The target is the SbsA Ig-like domain-containing protein from Cohnella.

Target sequence: MGGWTDWIKETHPQPNATDVPEDTLVSITFHEDINRNTLNARNILVLDGNQRGRLISERFLFRYDSESKTLFIYLKEEEERLGPNNTIEIIVTGRIANFHDKRMEIPFHLRFTTR

Starting minibinder sequence: MEEFEEAESFIPYKLRVLSPLFNRAERLLNNIEANKPIIRKLLKRIQELEDEFDKNLMAAFNTDDKTEPLRKLREIKKELEELKAKLEALEAEA

Co-folded model of the target and the binder:
């Protein structure tokens, strides 16, 4: 019984959302607690559609709250924006892990388009 | 292939080859008593290559002259394929 649906409970923005604010806070909520050491820029890829899918993960902070089981993803610089009419893709790789020695294995893709 | 398109090609490689290879090696280490030192060395090398892969992947997207980052990525990919073959041989012995 595998796949990302066993791991990912919900996201904001929702997959394929449009008209998303350029300063949106991205959140990914898991069904179970995730080992925060696996929630980093190597395992969470952020692609910028306006720059032809440029990998921009280094521009982001990744903060995990174990109580809510939610990963928050936001720009390091408070004044920066994602850009208008931009399709952002966030990929959670299969290397993320829980505390029971299990990896997600199958990557999850979240896409949304800014206003 | 243009340099930007080549750089893009390493993203699916990371997702479909590199990340699973690490997880596969880790599973083998956890499930097998034979050859543990060899498997640990293999896993450590895969981790080192992943670190260099991620560095050069980011550099390939952030530099105008992508020659050196792309050269490194090709070399890393070649070594990862050799390590994958070694891992498969170890699995067959299990």
């Amino acid at each position: 019984m595998g796949g990302w649906t066993d791991w990912i409970k919900e996201t904001h923005p929702q997959p394929n959302a449009t008209d998303v604010p350029e300063d949106t806070l991205v959140s990914i909520t898991f069904h179970e607690d995730i080992n925060r050491n696996t929630l980093n820029a190597r395992n969470i890829l952020v692609l910028d559609g306006n720059q032809r899918g440029r990998l921009i993960s280094e521009r982001f902070l990744f903060r995990y709250d174990s109580e809510s089981k939610t990963l928050f993803i936001y720009l390091k610089e408070e004044e920066e924006r994602l850009g208008p009419n931009n399709t952002i893709e966030i990929i959670v790789t299969g290397r993320i892990a829980n505390f029971h020695d299990k990896r997600m294995e199958i990557p999850f893709h979240l896409r949304f388009t800014t206003r | 292939m243009e340099e930007f398109e080549e750089a893009e090609s390493f993203i699916p490689y990371k997702l479909r080859v590199l990340s699973p290879l690490f997880n596969r090696a880790e599973r083998l280490l956890n499930n097998i008593e034979a050859n543990k030192p060899i498997i640990r060395k293999l896993l450590k090398r895969i981790q080192e290559l992943e670190d260099e892969f991620d560095k050069n992947l980011m550099a390939a997207f952030n530099t105008d002259d992508k020659t050196e980052p792309l050269r490194k990525l090709r070399e890393i990919k070649k070594e990862l394929e050799e390590l994958k073959a070694k891992l498969e041989a170890l699995e067959a012995e299990a």

Every structure and binding outcome here is a computed prediction, and none has been measured in an assay.

## Variant 1: E26Y and N62S

If E26Y and N62S are introduced into the binder, predicted binding falls sharply. Originally, E26 forms a salt bridge with target R103, and N62 hydrogen-bonds to target E58. The variant cannot be placed reliably on the target, so its contacts are unknown, and neither swap can be blamed alone. The starting design remains the current lead.

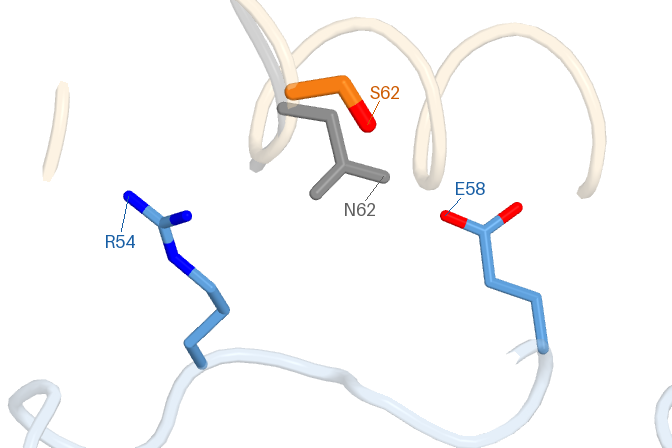
N62S near target R54 and E58, with the variant laid onto the earlier pose, the old side chain gray, the new one orange and target residues blue. Each close-up shows one of several predicted models, with close polar atoms joined by dashes; the description keeps to bonds found in a majority of the models.

## Variant 2: R16Y

The swap modeled here is R16Y, and it appears to enhance binding. R16, on the binder's first helix, has no lasting partner, whereas tyrosine rests against target P107 and hydrogen-bonds to target H109. Aromatic rings often sit well on proline, which may explain part of the gain. This variant becomes the current lead.

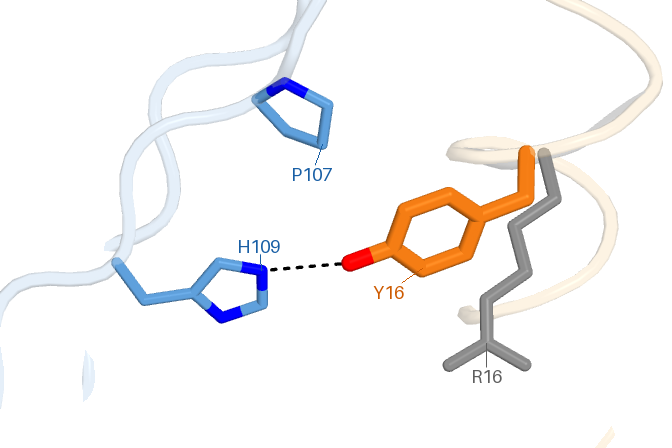
R16Y beside target P107 and H109.

## Variant 3: F22K

In the modeled complex, F22K reduces affinity. Both side chains lie against target R95, but lysine brings a positive charge close to that arginine, and repulsion is a likely cost. Target R95 also changes partners, leaving binder E50 for a hydrogen bond with binder N23 and a salt bridge with binder E26. The swap is dropped.

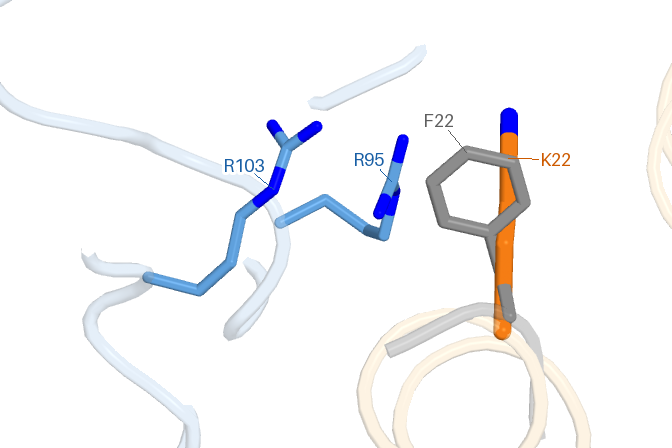
F22K with target R95 and R103.

## Variant 4: F61Y

Predicted binding strength for F61Y seems level with the current lead. On the second helix, F61 leans on target R54 and L55, and its backbone hydrogen-bonds to R54. Tyrosine keeps the packing and reaches target L47 but loses the hydrogen bond, perhaps an even trade. F61 stays.

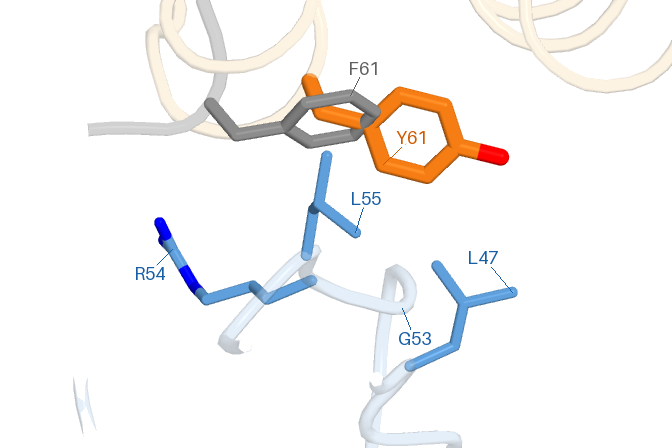
F61Y among target L47, G53, R54 and L55.

## Variant 5: F4W

For F4W, predicted binding moves in neither direction. F4, early in the first helix, lies against target R52, while the larger tryptophan finds no stable contact. That packing therefore seems to contribute little, and the swap is not kept.

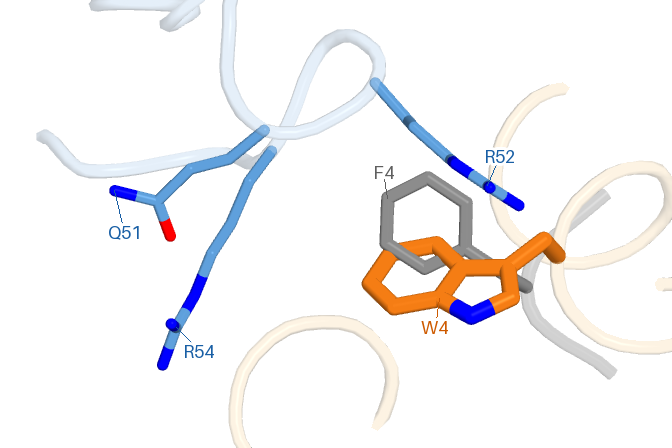
F4W near target Q51, R52 and R54.

## Variant 6: E2S and F22L

If E2S and F22L are made together, binding is predicted to improve. Binder position 2, in a loop, has no steady hold on the target with either residue. Leucine at 22 preserves the packing against target R95, which again leaves binder E50 for binder N23 and E26.

F22K produces the same rearrangement, so those new bonds do not guarantee a gain. Leucine may allow them without adding a repelling charge, though its effect cannot be separated from that of E2S. Both swaps enter the current lead.

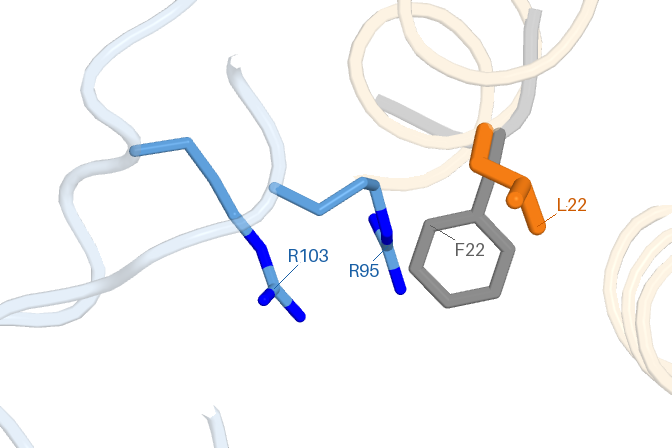
F22L with target R95 and R103.

## Variant 7: N23A

Modeling N23A suggests severely impaired binding. From the first helix, N23 hydrogen-bonds to the backbone of target G94 and to target R95 and E105, while nestling against R103 and E105. Alanine only touches E105. The likely cause is the missing amide, which can both donate and accept hydrogen bonds among these target loops. N23 is retained.

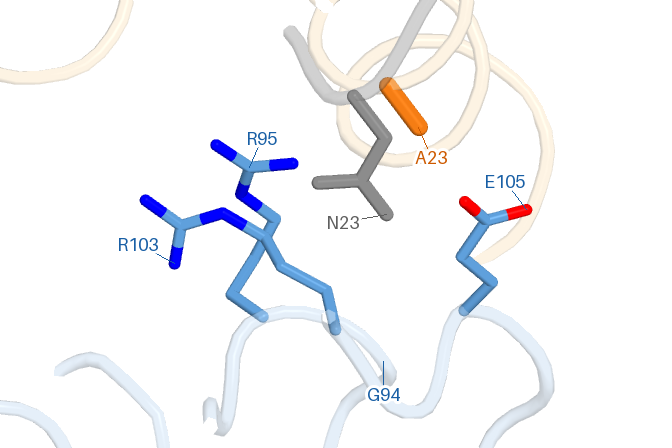
N23A among target G94, R95, R103 and E105.

## Variant 8: E8D

For the bound minibinder, E8D is computed to be affinity-neutral. E8, on the first helix, only grazes target R52 and G53, and the shorter aspartate makes no consistent contact. There seems little to lose here, and the current lead keeps E8.

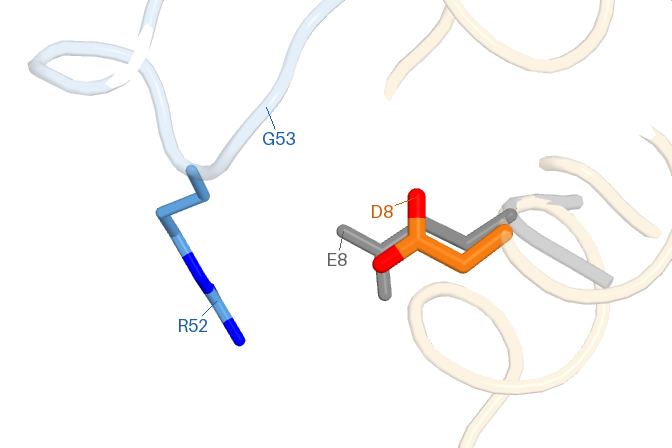
E8D near target R52 and G53.

## Variant 9: L15V

With L15V, predicted binding is stronger than for the current lead. L15, midway along the first helix, sits against target I91, T93 and P107. Valine keeps I91 and P107 but gives up T93, and binder M58 loses touch with target L55. A smaller hydrophobic side chain may fit this patch more comfortably, although the contacts alone do not explain the gain. L15V is carried forward.

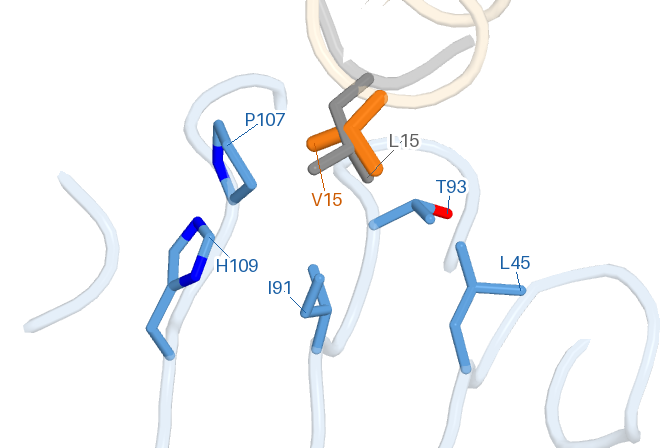
L15V facing target L45, I91, T93, P107 and H109.

## Variant 10: N23A and D54H

For N23A with D54H, the direction of predicted binding is steeply downward. Alanine again removes the hydrogen bonds to target G94, R95 and E105. On the second helix, histidine still touches target R42 but lacks the salt bridge that D54 makes in the current lead. N23A was very damaging alone and could account for the drop, leaving the effect of D54H uncertain. Neither is kept.

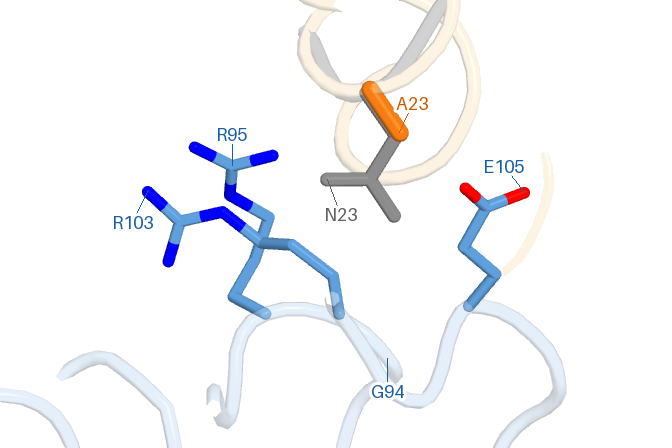
N23A with target G94, R95, R103 and E105.

## Variant 11: L22Y

If L22Y is introduced, weaker binding is expected. Like leucine, tyrosine lies against target R95, but that arginine returns to binder E50 and loses its bonds to binder N23 and E26. Phenylalanine gives the same arrangement, suggesting that an aromatic ring here keeps R95 from those partners. L22 stays.

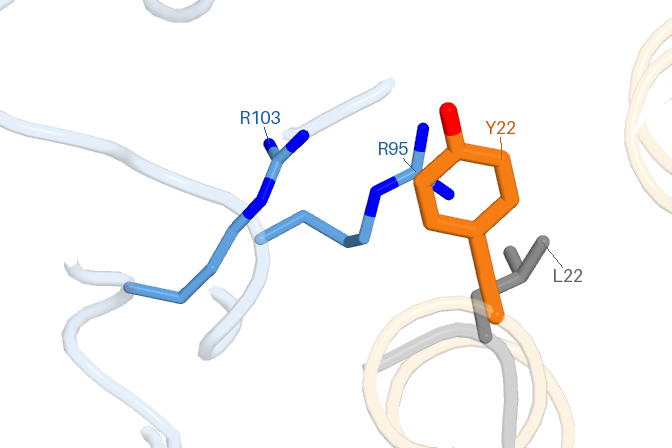
L22Y beside target R95 and R103.

## Variant 12: L57P

Here the modeled swap is L57P, which appears to impair binding. L57 makes a hydrophobic contact with target L55 that proline does not sustain. Proline also lacks a backbone amide hydrogen and may distort the second helix. Elsewhere, binder F4 leaves target R54, while binder E8 gains a salt bridge to target R52 and binder I11 reaches target L55, apparently without making up the loss. The swap is rejected.

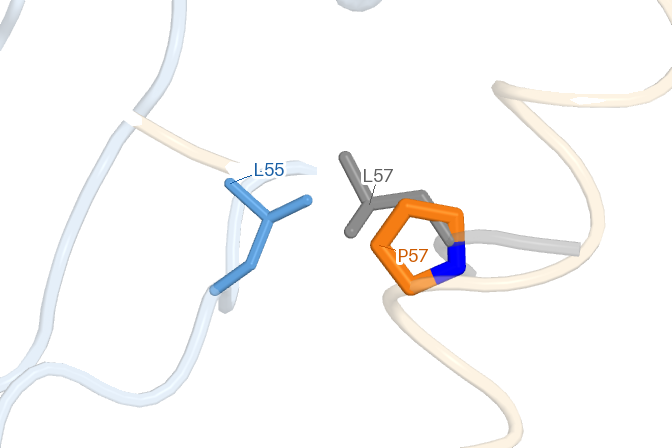
L57P next to target L55.

## Variant 13: M58R

Within the predicted complex, M58R is neutral for affinity. Binder M58, on the second helix, rests against target E58, and arginine adds a salt bridge to that contact. The cost of drawing charged groups out of water may cancel the attraction. Methionine is retained.

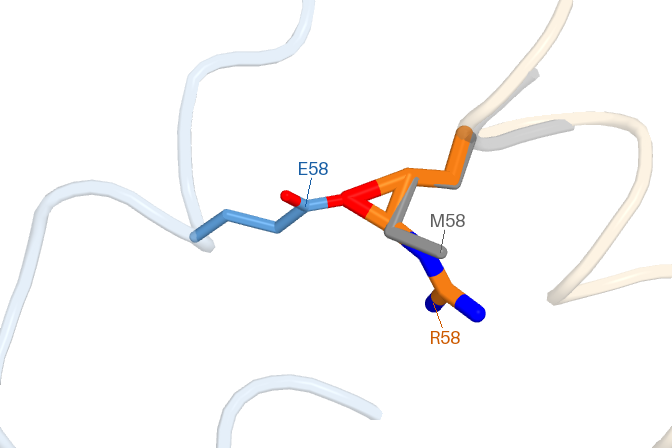
Binder swap M58R beside target E58.

## Variant 14: N23V

Computed binding for N23V is far weaker than for the current lead. Valine preserves the packing against target R103 and E105 but loses the hydrogen bonds to G94, R95 and E105, and target R95 pairs with binder E50. Together with N23A, this suggests that filling the space cannot replace the polar amide. N23 stays.

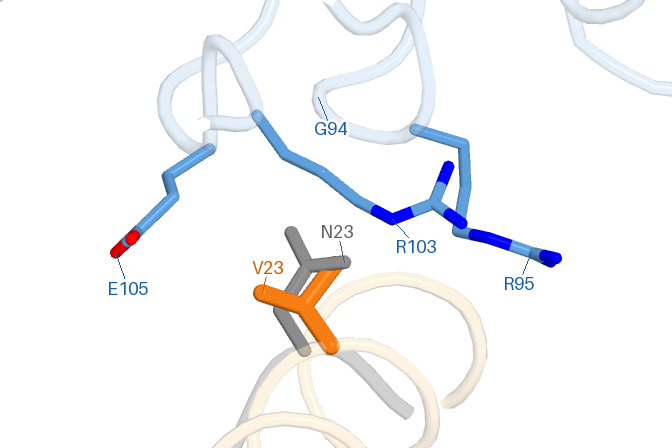
N23V among target G94, R95, R103 and E105.

## Variant 15: I11R

I11R sends predicted binding sharply downward. On the first helix, I11 touches target L47. Arginine keeps that contact and adds a hydrogen bond to the backbone of target G53, while binder M58 regains target L55 and binder F4 loses target R54. Placing a charge against a hydrophobic patch probably costs more than the new bond returns. The swap is discarded.

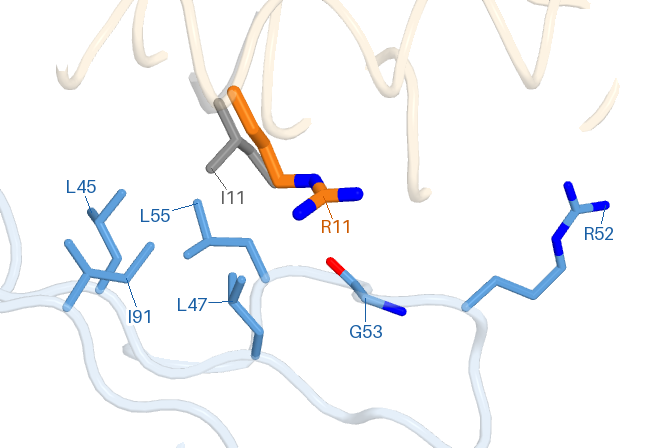
I11R among target L45, L47, R52, G53, L55 and I91.

## Variant 16: D51G

If D51G is made, the prediction is essentially no change in binding. D51, on the second helix, forms a salt bridge with target R42, which glycine scarcely reaches. The bridge seems dispensable, perhaps because binder D54 also pairs with that arginine. The current lead is unchanged.

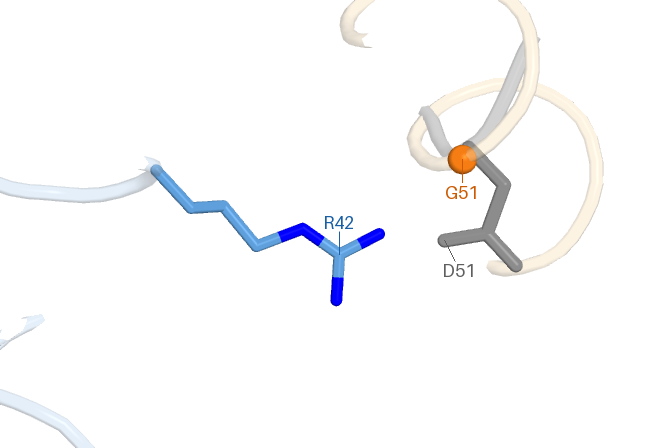
D51G near target R42.

## Variant 17: D51E

When D51E is modeled, binding appears unaffected. Glutamate retains the negative charge but only brushes target R42, losing the salt bridge. As with glycine, the result suggests that little depends on this pairing. D51 remains.

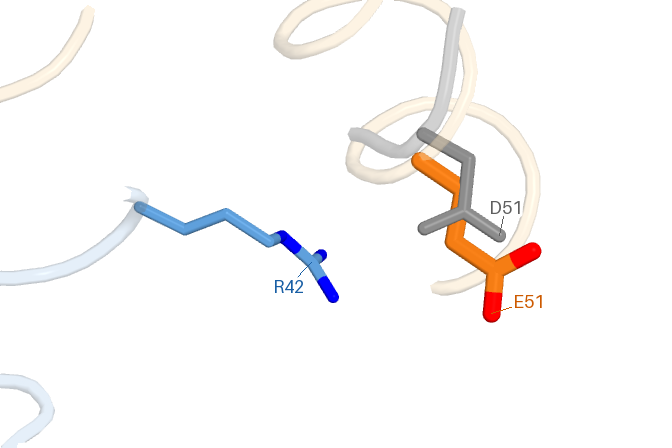
D51E near target R42.

## Variant 18: S19W

In the computed complex, S19W greatly reduces affinity. S19, on the first helix, sits against target R95, and tryptophan extends to target L45 and T93 as well. Although binder E8 gains contact with target R52, binder F4, Y16 and N23 lose their packing against target R54, P107 and R103, respectively. The bulky ring probably pushes the helix out of its close fit. Serine is kept.

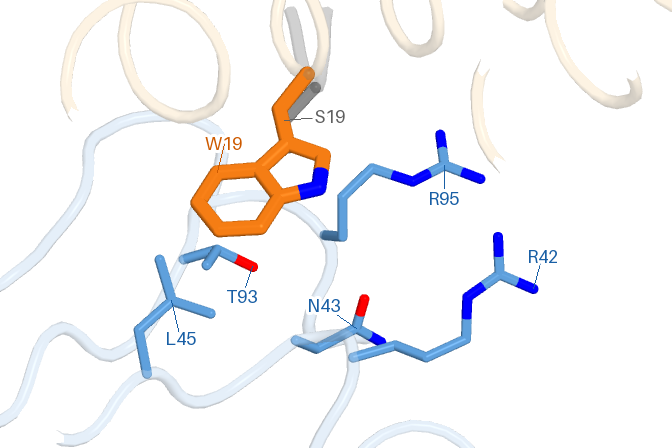
S19W among target R42, N43, L45, T93 and R95.

## Variant 19: E50D

Predicted binding strength for E50D is about that of the current lead. E50, on the second helix, lies against target R42, and aspartate turns this into a salt bridge, while binder D54 gains packing against the same arginine. With acidic partners already around R42, another may add little. The swap is not adopted.

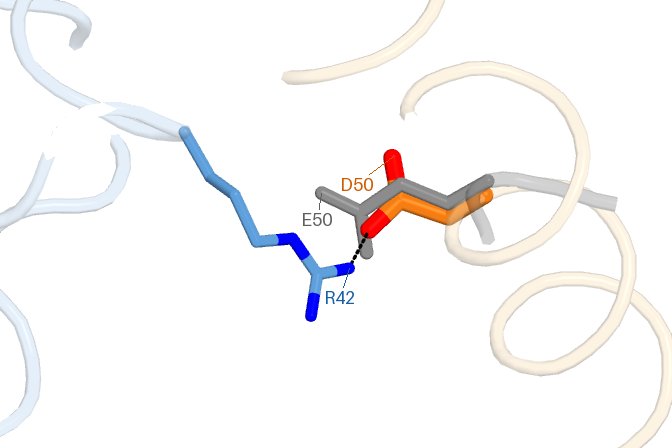
E50D beside target R42.

## The resulting design

The best design overall carries E2S, L15V, R16Y and F22L. It is predicted to bind far better than the starting design, and its interface is modeled with confidence.

Final sequence: MSEFEEAESFIPYKVYVLSPLLNRAERLLNNIEANKPIIRKLLKRIQELEDEFDKNLMAAFNTDDKTEPLRKLREIKKELEELKAKLEALEAEA

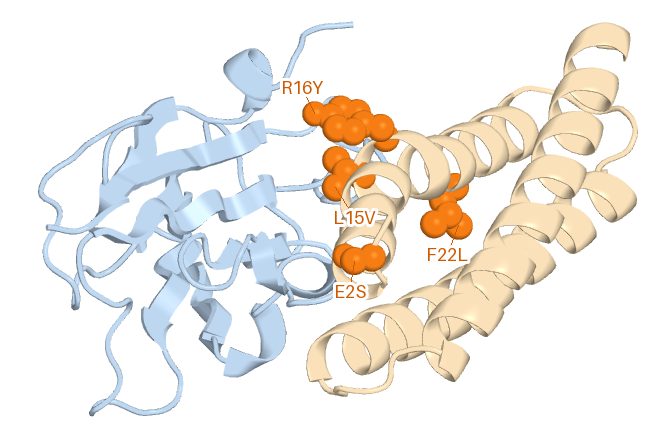
The whole final complex, with the target pale blue, the binder pale orange and side chains that differ from the start as orange spheres.

## What the predictions favor

The binder's first helix appears to carry most of the interface. The predictions strongly favor asparagine at 23, bonded to target G94, R95 and E105, a small residue at 19, and a hydrophobic one at 11 against target L47. They also favor compact valine at 15 against target I91 and P107, and tyrosine at 16 beside target P107 and H109. Leucine suits position 22, with binder E26 bridging target R95 and R103.

On the second helix, leucine at 57 is favored against target L55. Acidic residues surround target R42, but the swaps tried at binder positions 50 and 51 make little predicted difference, as do those at 4, 8, 58 and 61.

The predictions argue against nonpolar replacements at 23, bulk at 19, positive charge at 11 or 22, tyrosine at 22, proline at 57, and E26Y combined with N62S. They favor a close fit that preserves the hydrogen bonds of binder N23 over simply adding contacts.